# A nanobody on the helical face of an M15C peptidase domain

The surface covered in this study is a largely helical patch on a peptidase M15C domain-containing protein, where charged side chains lie among small and aliphatic ones. The binder is a 114-residue nanobody, which meets it with both its complementarity-determining regions (CDRs) and its framework. Every structure and outcome here reflects a computational prediction, and none is a laboratory measurement.

Target sequence: MINTRDIAALHPIVAAKARAFLESCNAQGIELLVTSTYRDHDSQDALYAQGRSRPGKKVTNAKGGQSFHNWRVAFDVVPLRLGKPVWGTACEDRRLWLRIGAIGKAHGLDWAGDWTRFREYPHFQYTGGRSLADFQAGKGL

Starting nanobody: QVQLVESGGGLVQAGGSLRLSCAASGSDSDIDIAGWYRQAPGKQRELVAAIFDKNILNYADSVKGRFTLSRDNAKNTVYLQMNSLKPEDTAVYYCNVFLDLEYWGQGTQVTVSS

Computed backbone of the complex, before any changes:
Amino acid sequence: MINTRDIAALHPIVAAKARAFLESCNAQGIELLVTSTYRDHDSQDALYAQGRSRPGKKVTNAKGGQSFHNWRVAFDVVPLRLGKPVWGTACEDRRLWLRIGAIGKAHGLDWAGDWTRFREYPHFQYTGGRSLADFQAGKGL
Amino acid sequence: QVQLVESGGGLVQAGGSLRLSCAASGSDSDIDIAGWYRQAPGKQRELVAAIFDKNILNYADSVKGRFTLSRDNAKNTVYLQMNSLKPEDTAVYYCNVFLDLEYWGQGTQVTVSS
């Protein structure tokens, strides 16, 4: 099972965008921690089982192959403030997240903070206009 | 309140040129991040060109060498010079700026006939 935070585990096109995005954020005084990149199907199924067939809190509604992380085209970040993750999304934290989202989009990434359904401020991806079904059918980037 | 006014779209024959403008009003802040995005019917909105951190420009591969993004800070305006236009450039073009918050223009139609 593979569940990594390594940018090199992303599809090369996505990795290049992710590196440029992180560099731009850093140049603007925003330090980001990459918290997730690639997860294989088995790791995704294990996460899905948590809080269902296995103990713990539910952390995903996606089975193996149902997350863009399974296809090397998504990654999660969190900004650091004085070395500590900023998980909050209200007030000044929301402004910080909006700025991070804007920088990511300016690098051609899709930002899940703009989604009306299943909004995720940490999540960025690049699918090249392909759907999840396309990736499942082997029609990826 | 911040308002974005987009202009410069229209119908043009393949090989032609258009210049899009996006003027921001109602803010004391300088434009921090600015860009143009486009959306063709039935497709996702995609980045065309963005400028941030003063000296960094990012262009979609499909427009490199043909489109030039620029800004005039005195007028708080962002421009997209589109040369050598192709039918596949047909889309609604949206200005996007980040001042204190993120703002989007209403969109301007660009149609390239061939």

Numbering runs sequentially along each chain and follows no antibody scheme. Each variant is made from, and compared with, the parent sequence, meaning the best design up to that point.

## The surface around target A106

Once A50F is made in CDR2, the interaction with the target is predicted to be severely undermined. Binder A50 rests against target A106, whereas the phenylalanine variant has no reliable bound arrangement. Two alanines allow a very close approach, and an aromatic ring probably cannot fit between the surfaces.

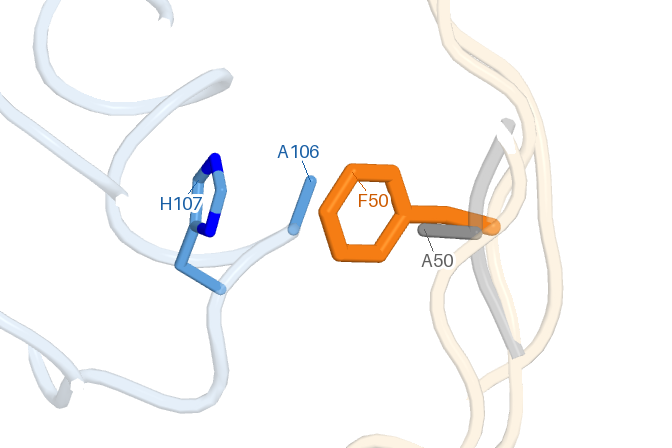
A50F laid onto the parent's pose near target A106 and H107, with the old side chain in gray, the new one in orange and target residues in blue. Here and below, any dashes link polar atoms that lie close in one sampled model; some don't hold up in repeat predictions, and the text doesn't count them.

The I33Y variant, altered in CDR1, is predicted to associate far less readily than the parent sequence. Binder I33 makes a hydrophobic contact with target I103, and with tyrosine the model cannot settle on a complex. The longer, rigid side chain may be a poor match for a site occupied by a compact aliphatic group.

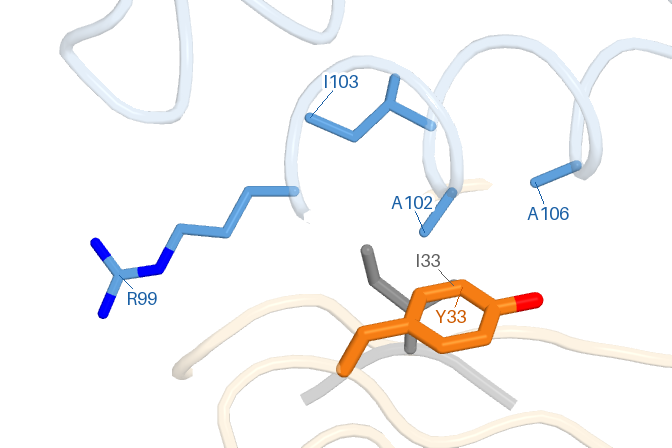
I33Y beside target R99, A102, I103 and A106.

The expectation is that N58D, in CDR2, greatly weakens binding. Binder N58 forms a hydrogen bond to the backbone of target A106, while the aspartate variant cannot be placed with confidence. Aspartate is nearly the same size but is charged and lacks the amide's hydrogen-bond donor, which suggests that the site needs a donor for a backbone carbonyl.

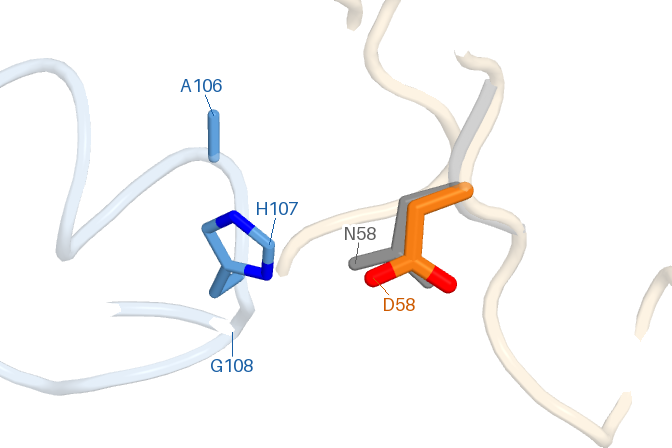
N58D laid onto the parent's pose near target A106, H107 and G108.

With D30E and F52I made together, the predicted interaction is strengthened. Binder position 30, in CDR1, has no persistent target contact with either acid. In CDR2, F52 lies against target S24, A106 and H107, and isoleucine keeps the last two. A smaller hydrophobic group may seat more comfortably, but the contacts do not explain the gain, and neither replacement is tested alone. Both pass into the parent sequence.

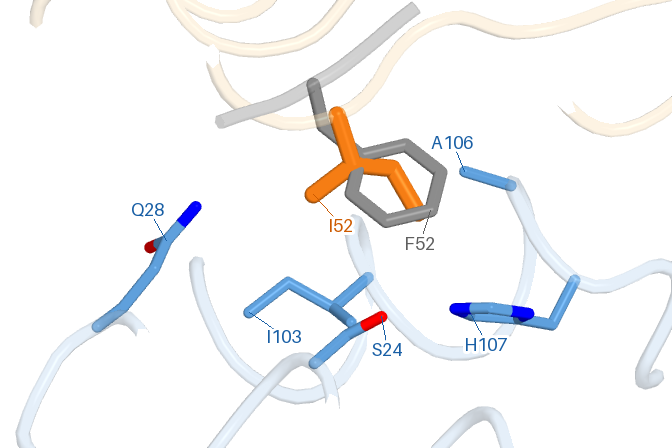
F52I among target S24, Q28, I103, A106 and H107.

## Polar contacts and the CDR2 patch

The variant carrying N58E and E102W is modelled as associating much less readily than its parent. Before the change, binder N58 bonds to the target A106 backbone, and binder E102, in CDR3, forms a salt bridge with target K105 while lying near the like-charged D114. Afterwards no dependable complex emerges. Glutamate cannot donate the hydrogen bond and tryptophan cannot form the salt bridge, so either could be responsible.

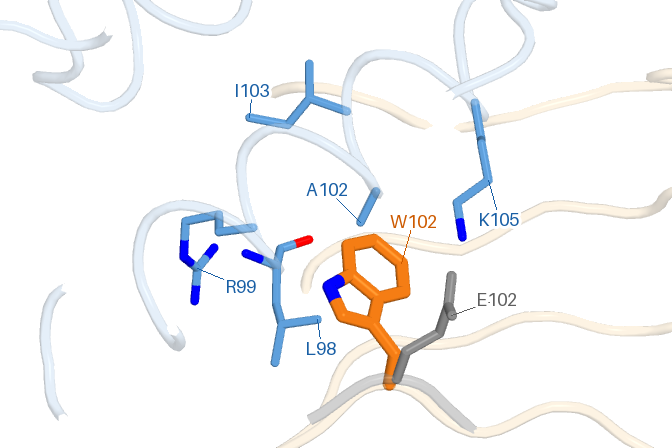
E102W laid onto the parent's pose near target L98, A102 and K105.

I52W is expected to weaken binding sharply. Binder I52 sits against target A106 and H107, but tryptophan leaves both and lies against Q28. Binder L47 also loses target G108, and binder F98 loses target A102. These distant losses suggest that the indole is too large for the site and displaces the nanobody.

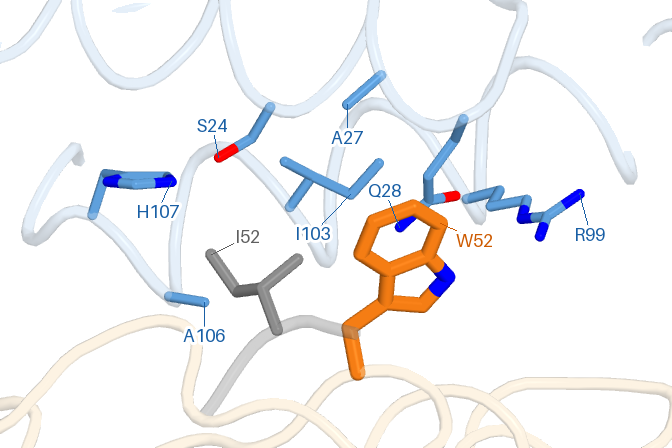
I52W with target S24, Q28, A106 and H107.

Once N58K and L99F are made, the computed interaction is heavily undermined. Lysine at binder position 58 leans on target H107, and the hydrogen bond to the A106 backbone is gone. In CDR3, binder L99 only grazes target R99, and phenylalanine makes no lasting contact. Lysine can donate hydrogen bonds but may be too long for this one, although the second replacement leaves the cause uncertain.

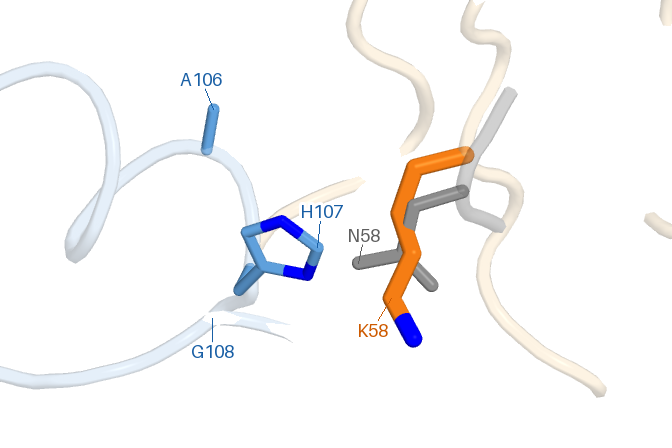
N58K near target A106, H107 and G108.

## CDR1 and CDR3 along the target helix

The D32N variant is predicted to associate about as readily as the parent sequence. Binder D32, in CDR1, forms a salt bridge with target R99, whereas asparagine merely brushes Q28 and R99. Framework Y37 also loses its packing against target K105 and its hydrogen bond to the A106 backbone, and binder L47 loses A106. The contacts do not explain why these losses cost so little, but the salt bridge appears dispensable here. The parent retains D32.

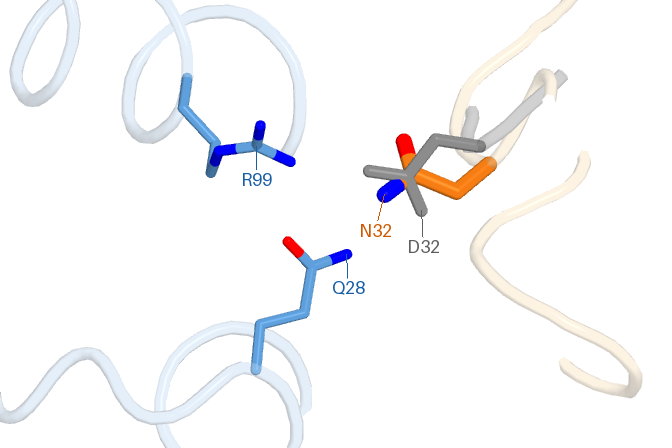
D32N beside target Q28 and R99.

The prediction is that D32Y with E102R greatly weakens binding. The pair removes the acids that bridge to target R99 and K105, and no credible bound arrangement remains. Since D32N is tolerated, lost charge at position 32 is unlikely to be the whole explanation. The bulk of tyrosine, or repulsion between the new arginine and target K105, may matter more.

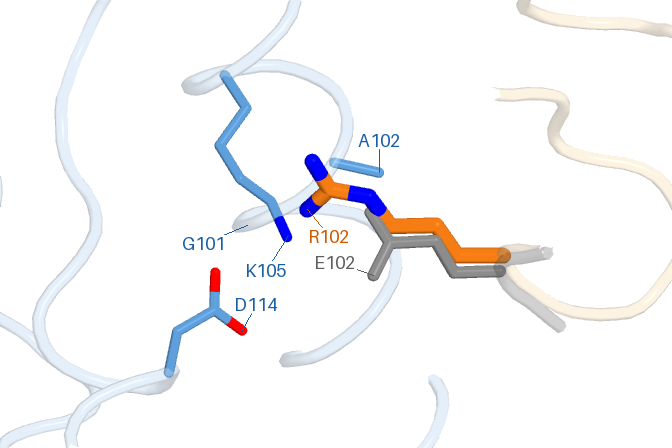
E102R laid onto the parent's pose near target A102, K105 and D114.

When I33H and F98D are introduced, the modelled interaction is severely undermined. In the current parent, binder I33 contacts target A102 and I103, while binder F98, in CDR3, covers target L98, R99 and A102. The variant has no well-defined placement. Both replacements put polar groups against largely nonpolar surface, a plausible cost that cannot be apportioned between them.

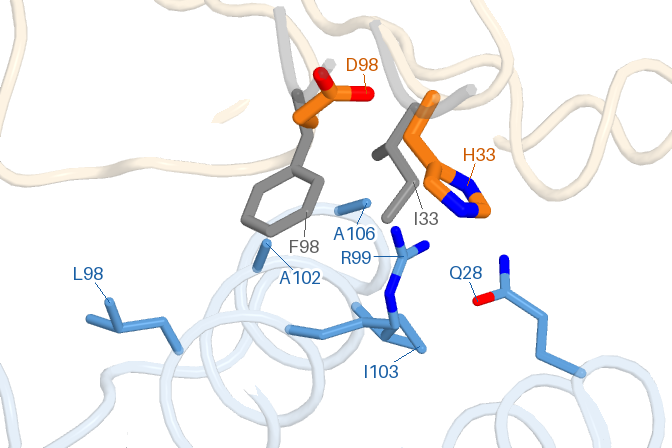
I33H and F98D laid onto the parent's pose near target L98, R99, A102 and I103.

I33Y, now made in the parent containing E30 and I52, again gives a variant predicted to associate far less readily. The isoleucine's fit against target A102 and I103 gives way to an uncertain complex. The same result in two backgrounds supports a local mismatch with tyrosine.

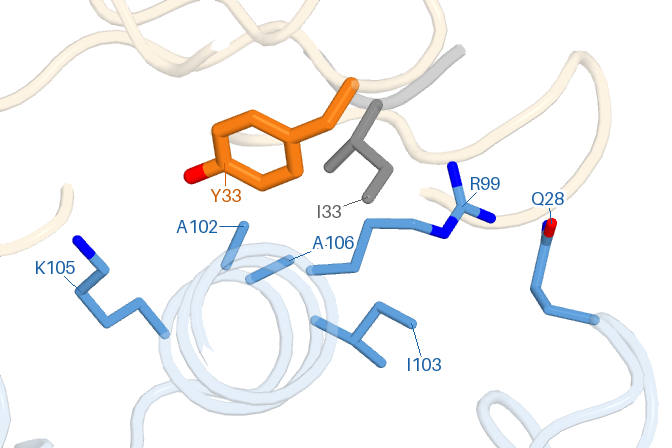
I33Y among target Q28, R99, A102, I103 and A106.

## Side chains facing target H107 and L98

I52T together with L101F is expected to weaken binding greatly. In the parent, binder I52 covers target A106 and H107, and binder L101, in CDR3, has only a glancing contact with target L98. The model finds no secure placement for the variant. Threonine keeps isoleucine's branching but offers less hydrophobic surface, which could account for the result, though the added phenylalanine may contribute.

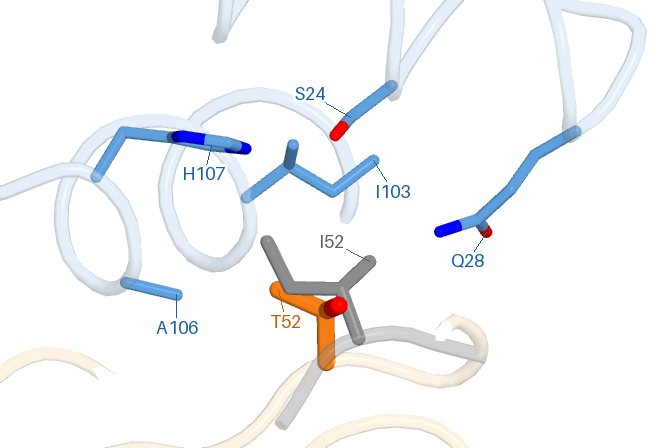
I52T near target I103, A106 and H107.

Once I52S is made, the predicted interaction is drastically undermined. The packing against target A106 and H107 gives way to a complex with no reliable geometry, this time through a single replacement. Serine is probably too small and polar to fill the site. Taken with the other variants, this points to a hydrophobic residue of intermediate size at binder position 52.

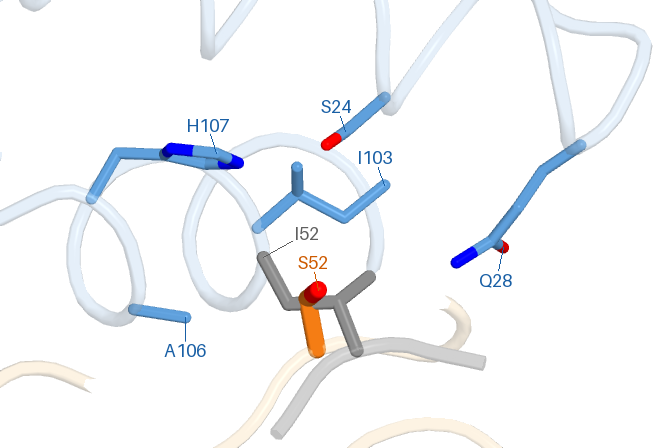
I52S near target I103, A106 and H107.

## The surface around target R99 and A102

The variant with D32E and F98W is computed to associate more readily than the parent sequence. Binder E32 keeps the salt bridge to target R99, and binder W98 covers target L98, R99 and A102, just as phenylalanine does. With the partners unchanged, any explanation is tentative: glutamate may reach the arginine more easily, or the broader indole may cover the helix more fully. Neither can be credited alone, and both enter the parent sequence.

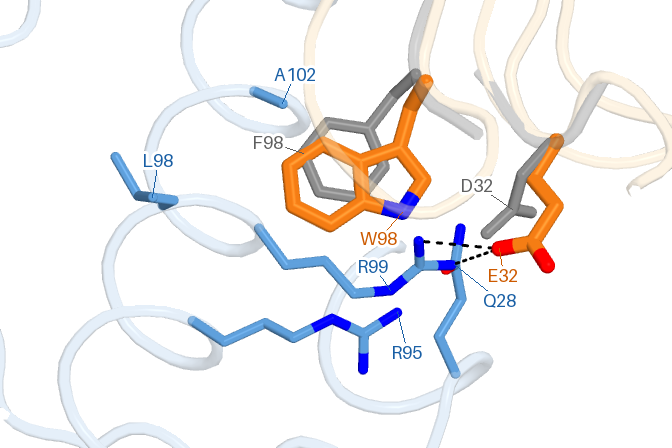
F98W and D32E with target Q28, R95, L98, R99 and A102.

The expectation for I33Y combined with E102I is much weaker binding. The parent has binder I33 against target A102 and I103 and binder E102 paired with target K105, while the variant yields no trustworthy complex. Isoleucine cannot keep that ion pair, but I33Y alone is already very damaging in earlier parents, so this variant says little about position 102.

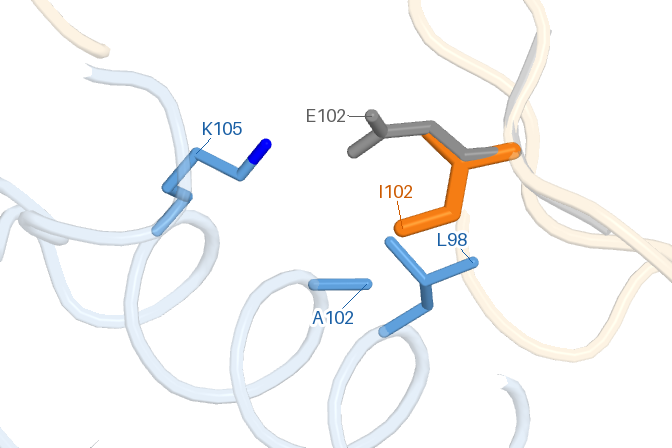
E102I laid onto the parent's pose near target L98, A102 and K105.

With I33V in place, the interaction is predicted to be greatly undermined. Valine keeps the contact with target A102 but no longer reaches I103. Binder I52 gains target Q28, while binder Y37 loses its packing on K105 and its hydrogen bond to the A106 backbone. Those Y37 losses also accompany the tolerated D32N, so the missing I103 contact is the likelier cause. Position 33 seems sensitive to a single carbon.

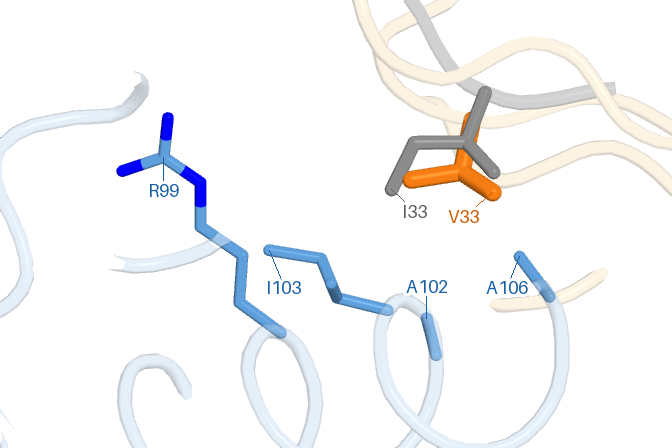
I33V beside target R99, A102, I103 and A106.

## The edge at target Q28

The D53G variant, altered in CDR2, is predicted to associate more readily than its parent. Aspartate and glycine both make only marginal contact with target Q28, and the gains appear elsewhere. Binder E32 forms a hydrogen bond to Q28, binder I52 packs against it, and binder L47 reaches target H107. Removing a charged side chain and freeing the backbone may let the neighbors settle closer. G53 is carried forward.

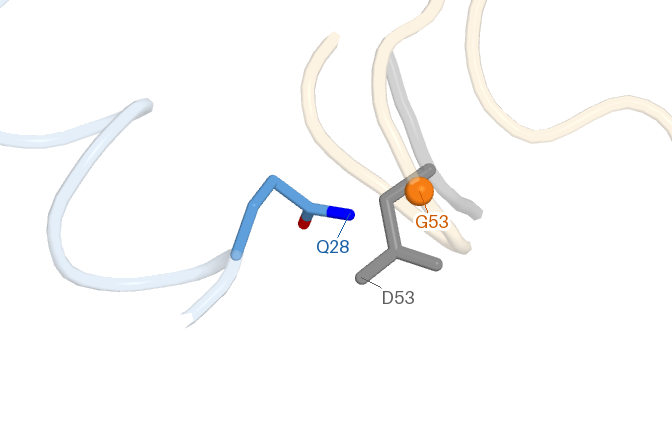
D53G beside target Q28.

## The assembled interface

The best design carries D30E, D32E, F52I, D53G and F98W. It is predicted to bind far better than the starting nanobody, and its interface is modelled with confidence.

Final nanobody: QVQLVESGGGLVQAGGSLRLSCAASGSDSEIEIAGWYRQAPGKQRELVAAIIGKNILNYADSVKGRFTLSRDNAKNTVYLQMNSLKPEDTAVYYCNVWLDLEYWGQGTQVTVSS

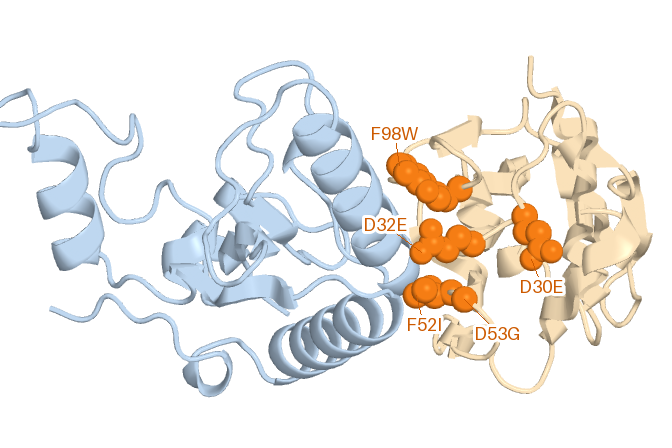
The whole final complex, with the target in pale blue, the binder in pale orange and the side chains that differ from the start as orange spheres.

The predictions favor a close hydrophobic fit along the target helix that runs from R95 to H107. Binder position 33 prefers isoleucine against A102 and I103, with both valine and tyrosine strongly disfavored. Position 50 should stay small opposite A106. Position 52 suits a medium-sized hydrophobic residue against A106, H107 and Q28, and tryptophan or small polar residues are best avoided there. Position 98 accommodates a large aromatic group, with tryptophan covering R95, L98, R99 and A102 in the final model.

Among the polar contacts, the predictions favor asparagine at binder position 58, bonded to the target A106 backbone, over any charged residue tried. Glutamate at 32 engages target R99 and Q28, although a charge there appears optional. Glutamate at 102 is the prudent partner for target K105, even near D114, but it is never replaced alone. Glycine is preferred to aspartate at 53.

The remaining contacts are supported by the model without being tested individually: binder Y37 and L47 along target K105 to G108, I56 against S24, and D100 and L101 at R95. Overall, the predictions favor preserving the snug fit around target I103 and A106, and avoiding bulky aromatics at binder positions 33 and 50 or a charge at 58.